Engineer: The starting design is an antibody Fv against a DUF5678 domain-containing protein from Vulcanisaeta.

Target: MDRLEDRVKEYVIRYMDPDKFGGKIFVIHDKDIMEFTDLSKARSAAFSMPGISIVIAVPKKDEVDEAFMKFMKLIKGS

Starting Fv: VH: QVQLKESGPGILQPSQTLSLTCSFSGFSLSTYGMAISWIRQPSGKGLEWLAHIFWDDDKEYNPSLKSRLKISKDTSNNQVFLKITSVDTADTATYYCVQRSRSYWGQGTSVTVSS VL: DIVLTQSPGSLAVSLGQRATISCRASESLDHNGYDFLHWYQQKPGQPPKLLIYRASRRLSGIPDRFSGSGSRTDFTLTINPVEADDVATYYCQQAYDDPFTFGAGTKLEIK

Computed backbone of the complex, before any changes:
């Protein structure tokens, strides 16, 4: 799996889980997975590193809505 | 190839507003995740981060200077702007614009605030 | 604000020898095992150039004679062997918390 798009899908499927990680934010850079709870700090950290960072913000369980569920169905069905 | 170039007034007087322009090429600020920062360096001293602006127009400022700073962008013309109000001699420095990840820097523009 | 204290302020080293530059942070720079400290080289009349990010990761194209080590509050940049092209000022910078801050710099000269 060497395409960025395929790597992003894999990380989304694994980490976008409100039951396990609700309210957490992950910054993924060169296979390192860094956990944050503040989006502003996560974006600043991602910005400070060379290359590509993937930022995954997981909604809290009580913030999950129909749009989120539709998105997850689409990602998992691809 | 990524290039950034700063331009500014060179010299201004205390209480004036410093206006800086970063003109860049080799990338677009509309690209997802792209950002530009402003960093300054007084002569013979260290570096101070001022602000950055993201592709989605989100902005962050150095809290000690936030009341005096305004960053903005013109994505279609590949420019980023910084304004610093009410300047004094402590604002004398070389000003750099820096592309995401701080791996591409402009050459810097010298600004002197003289009494 | 997080204060970064670099030592020494200046350093003279013979060609081929080891140069060691220290950076000490007023607070830990650790995010879950990842230290957000970066090292820059600045030659006279030029902008800074990123060498090392996250304490020990060399930017692509940087020679392996540059290395970074340390964690939490204590960090070291090592240049071994020193070459004539390494005459510059070296800065540490933290990306742990806003505002991002820099050390005052360490000037490297050749004896």
């Amino acid at each position: 799996m060497d395409r960025l798009e395929d790597r992003v899908k894999e990380y989304v499927i694994r980490y976008m889980d409100p039951d396990k990680f609700g309210g957490k934010i992950f910054v993924i850079h060169d296979k390192d997975i860094m956990e944050f709870t503040d989006l502003s700090k996560a974006r600043s950290a991602a910005f400070s590193m060379p290359g590509i960072s993937i930022v995954i913000a997981v909604p809290k369980k009580d913030e999950v809505d129909e749009a989120f569920m539709k998105f997850m169905k689409l990602i998992k069905g691809s | 190839q990524v290039q950034l170039k700063e331009s500014g007034p060179g010299i201004l007087q205390p209480s004036q507003t410093l206006s800086l322009t970063c003109s860049f090429s080799g990338f677009s600020l509309s690209t997802y995740g792209m950002a530009i920062s402003w960093i300054r360096q007084p002569s013979g001293k260290g570096l101070e981060w001022l602000a950055h602006i993201f592709w989605d127009d989100d902005k962050e400022y150095n809290p000690s200077l936030k009341s005096r700073l305004k960053i903005s962008k013109d994505t279609s013309n590949n420019q980023v702007f910084l304004k610093i109000t009410s300047v004094d001699t402590a604002d004398t420095a070389t000003y750099y614009c820096v592309q995401r990840s701080r791996s591409y820097w402009g050459q810097g523009t010298s600004v002197t605030v003289s009494s | 604000d997080i204060v970064l204290t670099q030592s020494p302020g200046s350093l003279a080293v013979s060609l081929g020898q080891r140069a060691t530059i220290s950076c000490r942070a007023s607070e830990s720079l650790d995010h879950n095992g990842y230290d957000f400290l970066h090292w820059y080289q600045q030659k006279p009349g030029q902008p800074p150039k990123l060498l090392i990010y996250r304490a020990s990761r060399r930017l692509s194209g940087i020679p392996d004679r540059f290395s970074g080590s340390g964690s939490r509050t204590d960090f070291t940049l090592t240049i071994n062997p020193v070459e004539a092209d390494d005459v510059a000022t070296y800065y540490c910078q933290q990306a742990y918390d806003d505002p991002f801050t820099f050390g005052a710099g360490t000037k490297l000269e050749i004896k």

Numbering each chain sequentially, how does it sit?

Analyst: VH surrounds the target's helical Phe47, while VH Asp56 and Asp58 pair with target Arg43. VL covers target Met34, Met49 and Pro50, with VL Arg54 and Arg57 forming salt bridges to target Asp32. Every structure and binding verdict here comes from computation, with nothing measured.

Engineer: What happens to affinity with VH M34L/VH K59E/VL Y34L?

Analyst: Predicted affinity falls. The VH positions have no steady target contact, whereas VL Tyr34 in CDR-L1 rests against target Asp32 and Met34. Losing that ring may matter, but the mutant cannot be placed reliably, so the cause is uncertain.

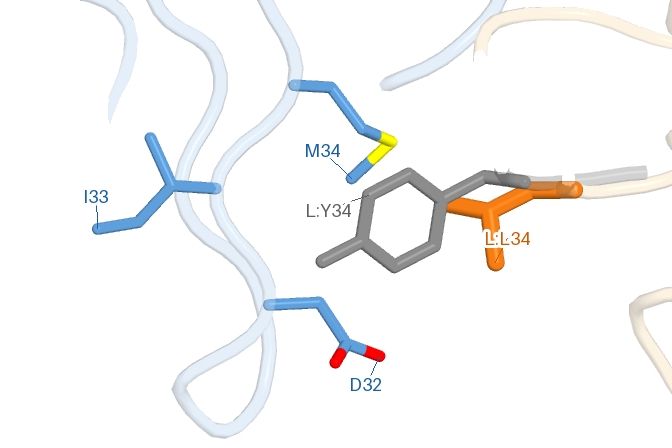
VL Y34L beside target Asp32, Ile33 and Met34, with old side chains gray, new ones orange and target residues blue. Dashes in these pictures mark polar contacts in a single prediction; some don't hold up in repeat predictions, and the text doesn't count them.

Engineer: How does VL R54K affect the favourability of binding?

Analyst: It goes down in the prediction. In CDR-L2, lysine keeps arginine's salt bridge to target Asp32 and contact with Met49, and hydrogen-bonds to His29, but loses packing against Asp32 and Met34. VH Ala35 also leaves target Phe47. Preserving the charge is apparently insufficient.

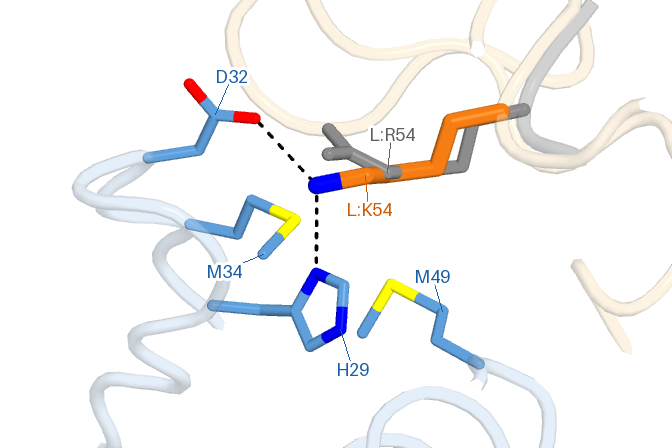
VL R54K with target His29, Asp32, Met34 and Met49.

Engineer: With VL H31Q/VL F100W, would the complex be more or less stable?

Analyst: More stable, as modelled, making this the incumbent, our best so far. VL Gln31 keeps histidine's contact with target Phe36 and adds a hydrogen bond to the Glu35 backbone. In CDR-L3, tryptophan retains contact with target Ser48, reaches Phe47 and hydrogen-bonds to Ser44, which phenylalanine's ring cannot do. Either mutation could be responsible.

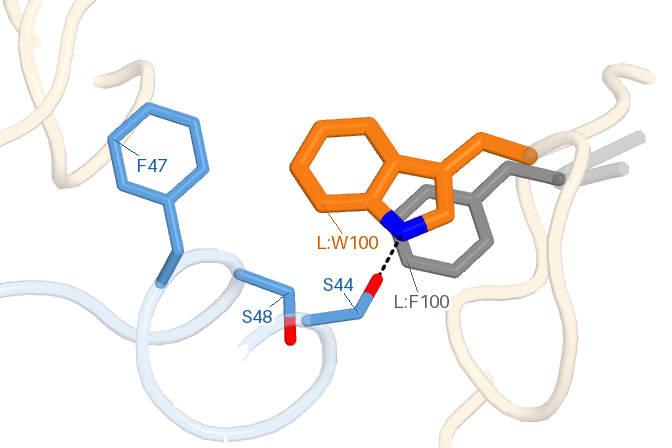
VL F100W with target Ser44, Phe47 and Ser48.

Engineer: Is VH S101M/VL Y34N/VL F36L an upgrade or a downgrade?

Analyst: A predicted sideways move, so the incumbent stays. VH residue 101 trades contact with target Met49 and Pro50 for a backbone bond to Gly51. VL Asn34 leaves target Asp32 but bonds to the Ile33 backbone, while the smaller VL Leu36 keeps target Met34 and Ala45 and loses Phe36 and Met49. Gains and losses may cancel.

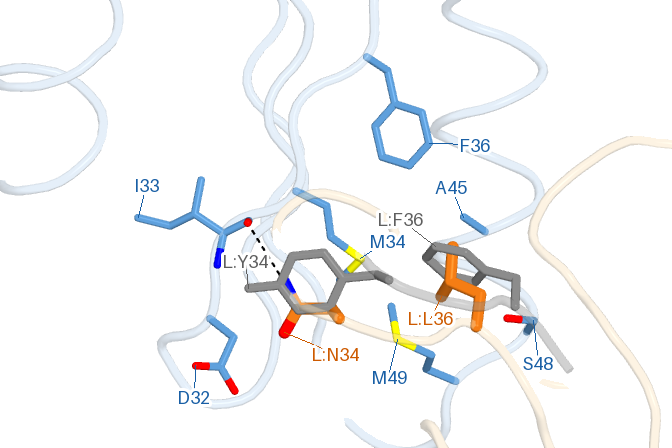
VL F36L/VL Y34N with target Ile33, Met34, Phe36, Ala45 and Met49.

Engineer: If I drop VL Q31F/VL Y96F/VL W100R from the panel, am I missing a better binder?

Analyst: No, predicted binding declines sharply. The replaced side chains hydrogen-bond to the target's Glu35 backbone, Lys41 and Ser44, respectively. Phenylalanine side chains cannot do that, and arginine puts a charge where tryptophan meets target Phe47. These are only suspects, since no dependable pose emerges.

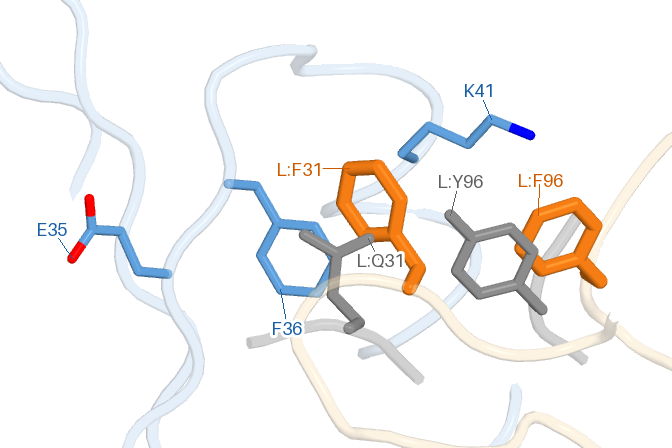
VL Q31F/VL Y96F with target Glu35, Phe36 and Lys41.

Engineer: Can VH F54W/VH S101A be regarded as beneficial?

Analyst: No, it is computed to be inconsequential, and we leave it behind. In CDR-H2, tryptophan keeps contact with target Arg43 and adds Phe47. In CDR-H3, alanine keeps target Pro50, loses Met49 and bonds to Phe47 through the backbone, which needs no serine hydroxyl.

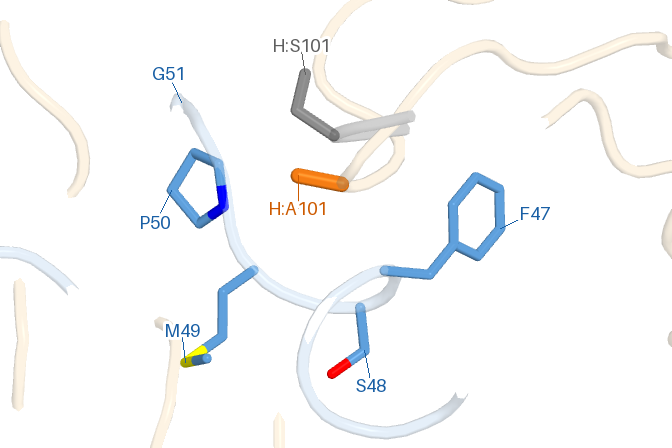
VH S101A with target Phe47, Met49 and Pro50.

Engineer: What does VL Q31W alone do to affinity?

Analyst: Predicted affinity falls steeply. Glutamine bonds to the target's Glu35 backbone and lies against Phe36, while the tryptophan mutant has no trustworthy placement. A bulky, rigid ring probably fits this strand edge poorly.

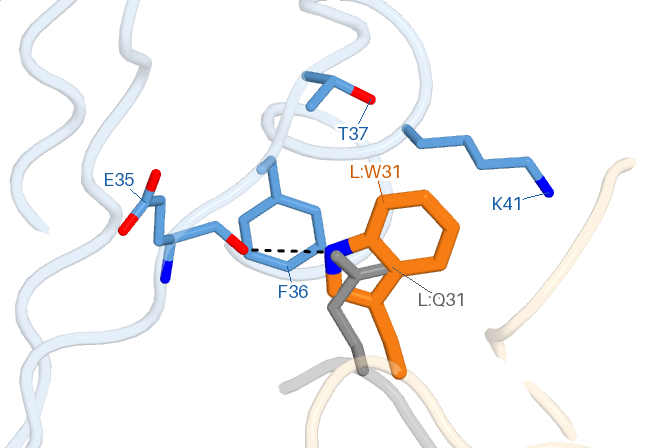
VL Q31W with target Glu35, Phe36, Thr37 and Lys41.

Engineer: How does the favourability of binding respond to VH D58P/VL Q31F/VL Y34W?

Analyst: It is predicted to go far down. Proline removes a salt bridge to target Arg43 and may distort CDR-H2. VL position 31 again loses its amide, and tryptophan adds bulk beside target Asp32 and Met34. Without a credible pose, these effects cannot be separated.

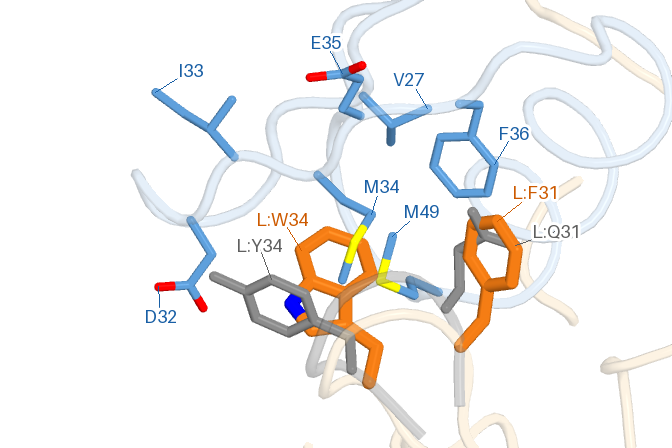
VL Y34W/VL Q31F with target Asp32, Met34, Glu35 and Phe36.

Engineer: Would VH D58T/VL Y53L/VL R54K make the complex more or less stable?

Analyst: Less stable, by prediction. Neutral threonine loses the salt bridge to target Arg43. Leucine at VL framework position 53 keeps target Met49 and Pro50 but misses His29. VL Lys54 still pairs with target Asp32, though that mutation is already unfavourable alone. The incumbent stands.

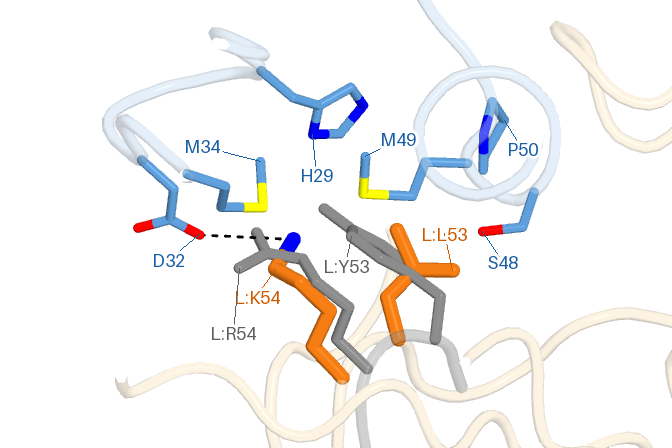
VL R54K/VL Y53L with target His29, Asp32, Met49 and Pro50.

Engineer: Is VL A95K an upgrade or a downgrade?

Analyst: A large predicted downgrade. This CDR-L3 alanine only grazes target Ala45 and Ser48, and the mutant's position is unresolved. Light contact need not mean spare room: a long, charged lysine may be crowded here and cut off from water.

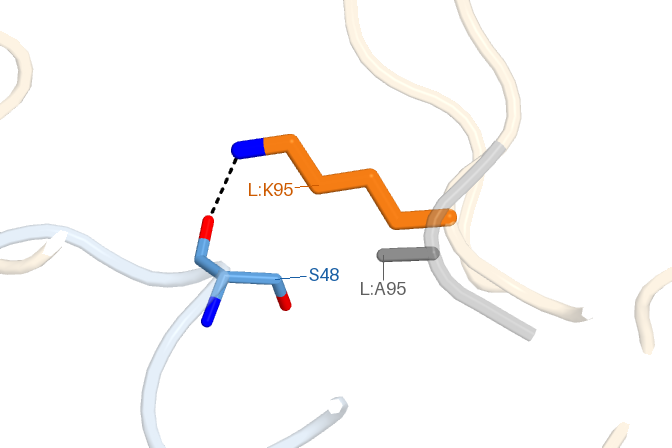
VL A95K beside target Ser48.

Engineer: Would skipping VH I36L/VL R54V/VL R57K mean missing a better binder?

Analyst: Yes, it is expected to bind better and becomes the incumbent. VH residue 36 stays marginal to target Phe47. VL Val54 gives up target Asp32 and Met34, keeping only hydrophobic contact with Met49. Target Asp32 still pairs with VL Lys57 and gains a hydrogen bond from VL Tyr34. The salt bridge from position 54 therefore looks dispensable here, though no single mutation earns the credit.

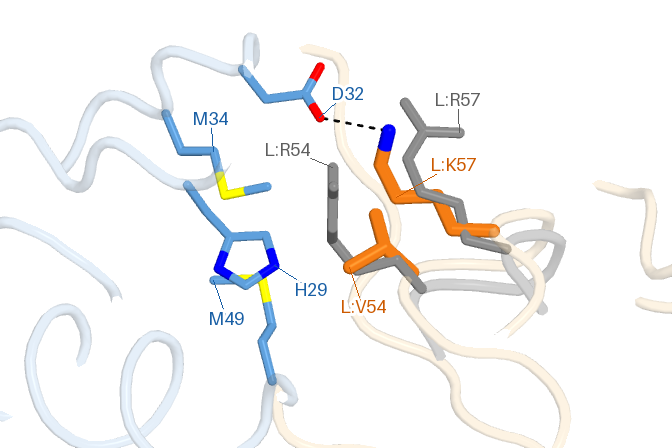
VL R54V/VL R57K with target Asp32, Met34 and Met49.

Engineer: Is VH S101Q/VL F36Y beneficial for engaging the target?

Analyst: No, it is modelled as detrimental. VH Gln101 keeps the backbone bond to target Gly51 and adds contact with Phe47. VL Tyr36 retains target Met34, Phe36 and Ala45 but loses Met49. Its hydroxyl may suit that greasy patch poorly, although the glutamine could also contribute.

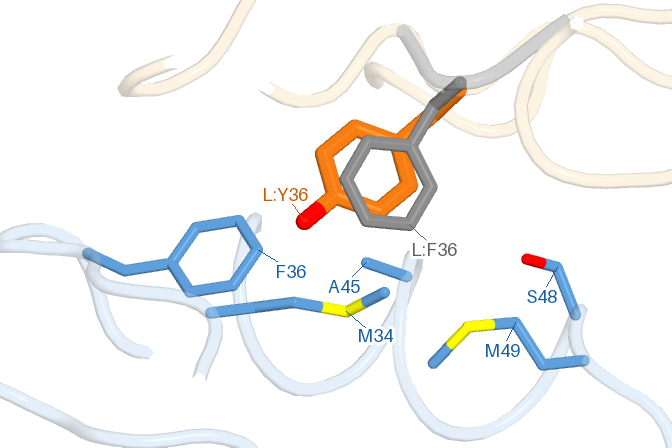
VL F36Y with target Met34, Phe36, Ala45 and Met49.

Engineer: What happens to affinity under VH D56Y/VH D58T/VL Y53L?

Analyst: The prediction is a severe fall. Both CDR-H2 aspartates lose their salt bridges to target Arg43, their replacements find no steady partner, and VH Trp55 leaves Arg43 too. VL Leu53 preserves contact with target Met49 and Pro50, so the lost charge pairing is the likelier cause.

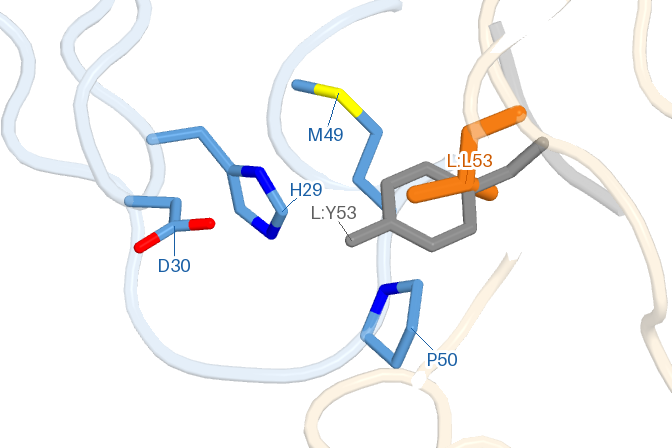
VL Y53L with target His29, Asp30, Met49 and Pro50.

Engineer: How does VL Q31S change the favourability of binding?

Analyst: It goes down, as computed. Serine retains the bond to the target's Glu35 backbone and the contact with Phe36. However, VL Asn32 loses its own bond to that backbone, and VL Tyr96 its bond to target Lys41. The longer glutamine may help position its neighbours.

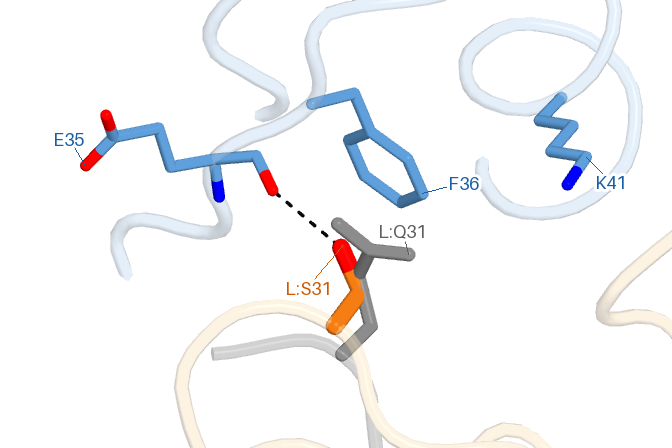
VL Q31S with target Glu35, Phe36 and Lys41.

Engineer: With VH R100F, is the complex more or less stable?

Analyst: More stable in the prediction, so it becomes the incumbent. This CDR-H3 arginine touches target Phe47 and Ser48 and bonds to the Ser48 backbone. Phenylalanine contacts only Phe47, and VL His38 also loses its bond to that backbone. Pairing aromatic rings, with no charge to bury, plausibly outweighs those losses.

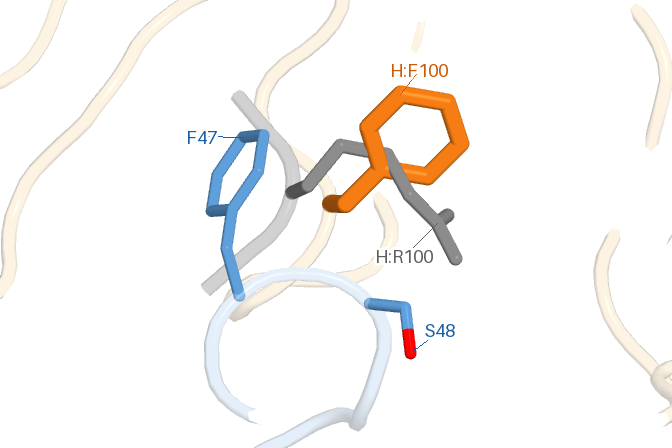
VH R100F with target Phe47 and Ser48.

Engineer: Is VL L59F an upgrade or a downgrade?

Analyst: Neither, according to the prediction, and the incumbent keeps leucine. Both side chains lie against target Pro50 from CDR-L2. The larger ring finds no new partner, suggesting leucine supplies enough hydrophobic surface.

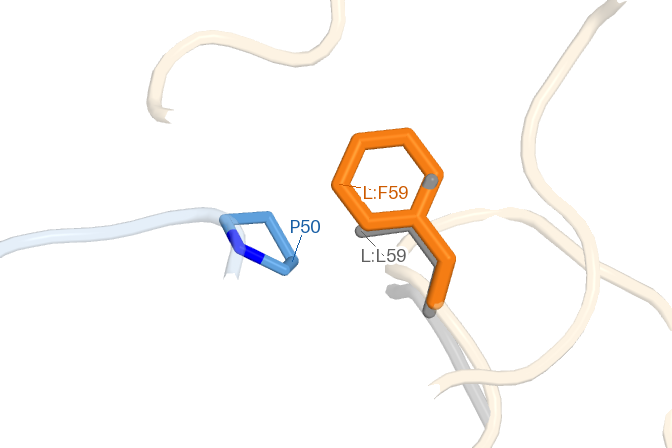
VL L59F beside target Pro50.

Engineer: Would dropping VH S101L/VL Y34R/VL A95M cost me a better binder?

Analyst: No, expected binding is much weaker. VH Leu101 adds contact with target Phe47, VL Arg34 loses target Ile33 but forms a salt bridge with Asp32, and VL Met95 presses against target Ser48. Meanwhile, VL His38 and Asp98 lose their bonds to target Ser48 and Ser44, and VL Phe36 leaves target Phe36. Crowding at position 95 would fit the lysine result, but remains an inference.

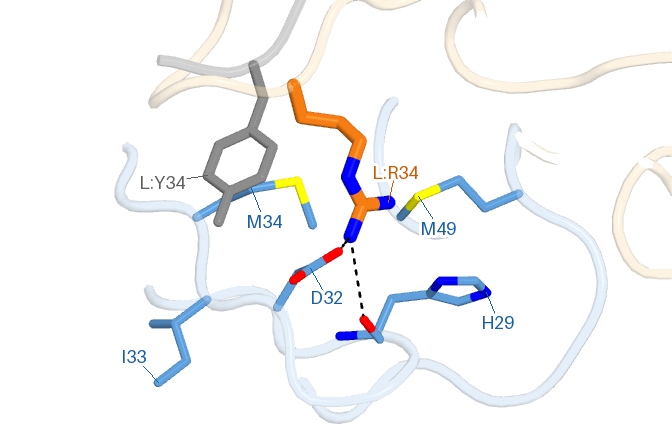
VL Y34R with target His29, Asp32, Ile33 and Met34.

Engineer: Can VH S37R/VH F54Y be considered beneficial?

Analyst: No, it is predicted to be detrimental, so the incumbent stays. In CDR-H1, arginine only skims target Phe47, as serine does, and also brushes Ser44. VH Tyr54 sits closer to target Arg43 and Phe47, but VH His52 loses Phe47. The contacts do not clearly explain the decline.

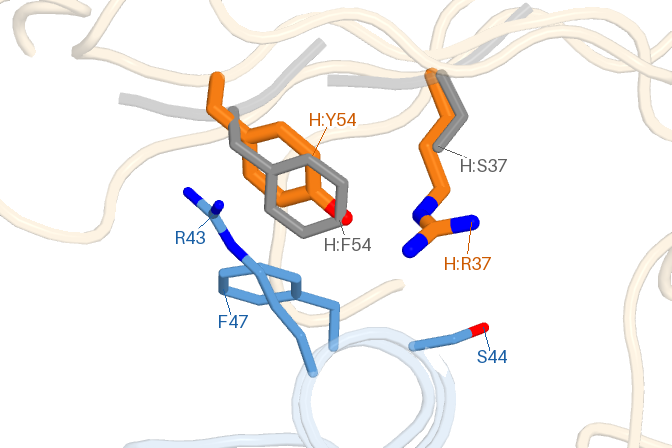
VH F54Y/VH S37R with target Arg43, Ser44 and Phe47.

Engineer: Which design is best overall?

Analyst: The one carrying VH I36L/VH R100F/VL H31Q/VL R54V/VL R57K/VL F100W. Its predicted binding is far better than the starting design's, and its interface is modelled with confidence.

Final Fv: VH: QVQLKESGPGILQPSQTLSLTCSFSGFSLSTYGMALSWIRQPSGKGLEWLAHIFWDDDKEYNPSLKSRLKISKDTSNNQVFLKITSVDTADTATYYCVQFSRSYWGQGTSVTVSS VL: DIVLTQSPGSLAVSLGQRATISCRASESLDQNGYDFLHWYQQKPGQPPKLLIYVASKRLSGIPDRFSGSGSRTDFTLTINPVEADDVATYYCQQAYDDPWTFGAGTKLEIK

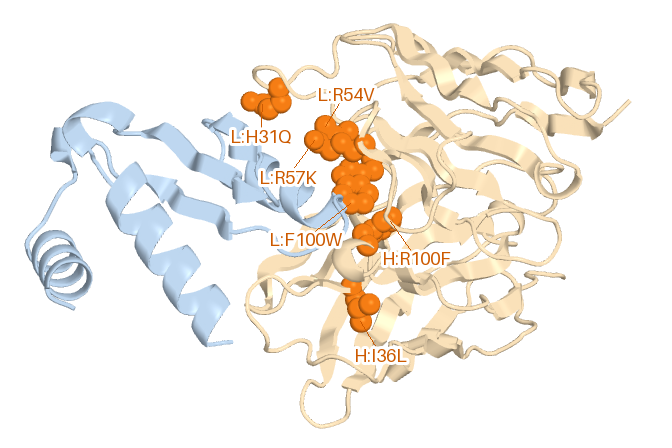
The whole final complex, target pale blue and binder pale orange, with side chains that differ from the start as orange spheres.

Engineer: What does this target want from a binder?

Analyst: The predictions favor aromatic rings around target Phe47: phenylalanine at VH 100, supported by a single mutation, and tryptophan at VL 100, which also bonds to target Ser44 but arrives in a pair. They favor VH Asp56 and Asp58 opposite target Arg43, and glutamine at VL 31 along the target's Glu35 backbone.

The target's Met34, Met49 and Pro50 suit hydrophobic partners, including VL Phe36, Tyr53, Val54 and Leu59. At its edge, target Asp32 is served by VL Lys57 and Tyr34, while VL His38 and Tyr96 hydrogen-bond to target Ser48 and Lys41.

The predictions argue against large rings or serine at VL 31, long side chains at VL 95, lysine at VL 54 and stripping the acids from CDR-H2. They also give little reason to chase extra contacts that displace neighbouring ones.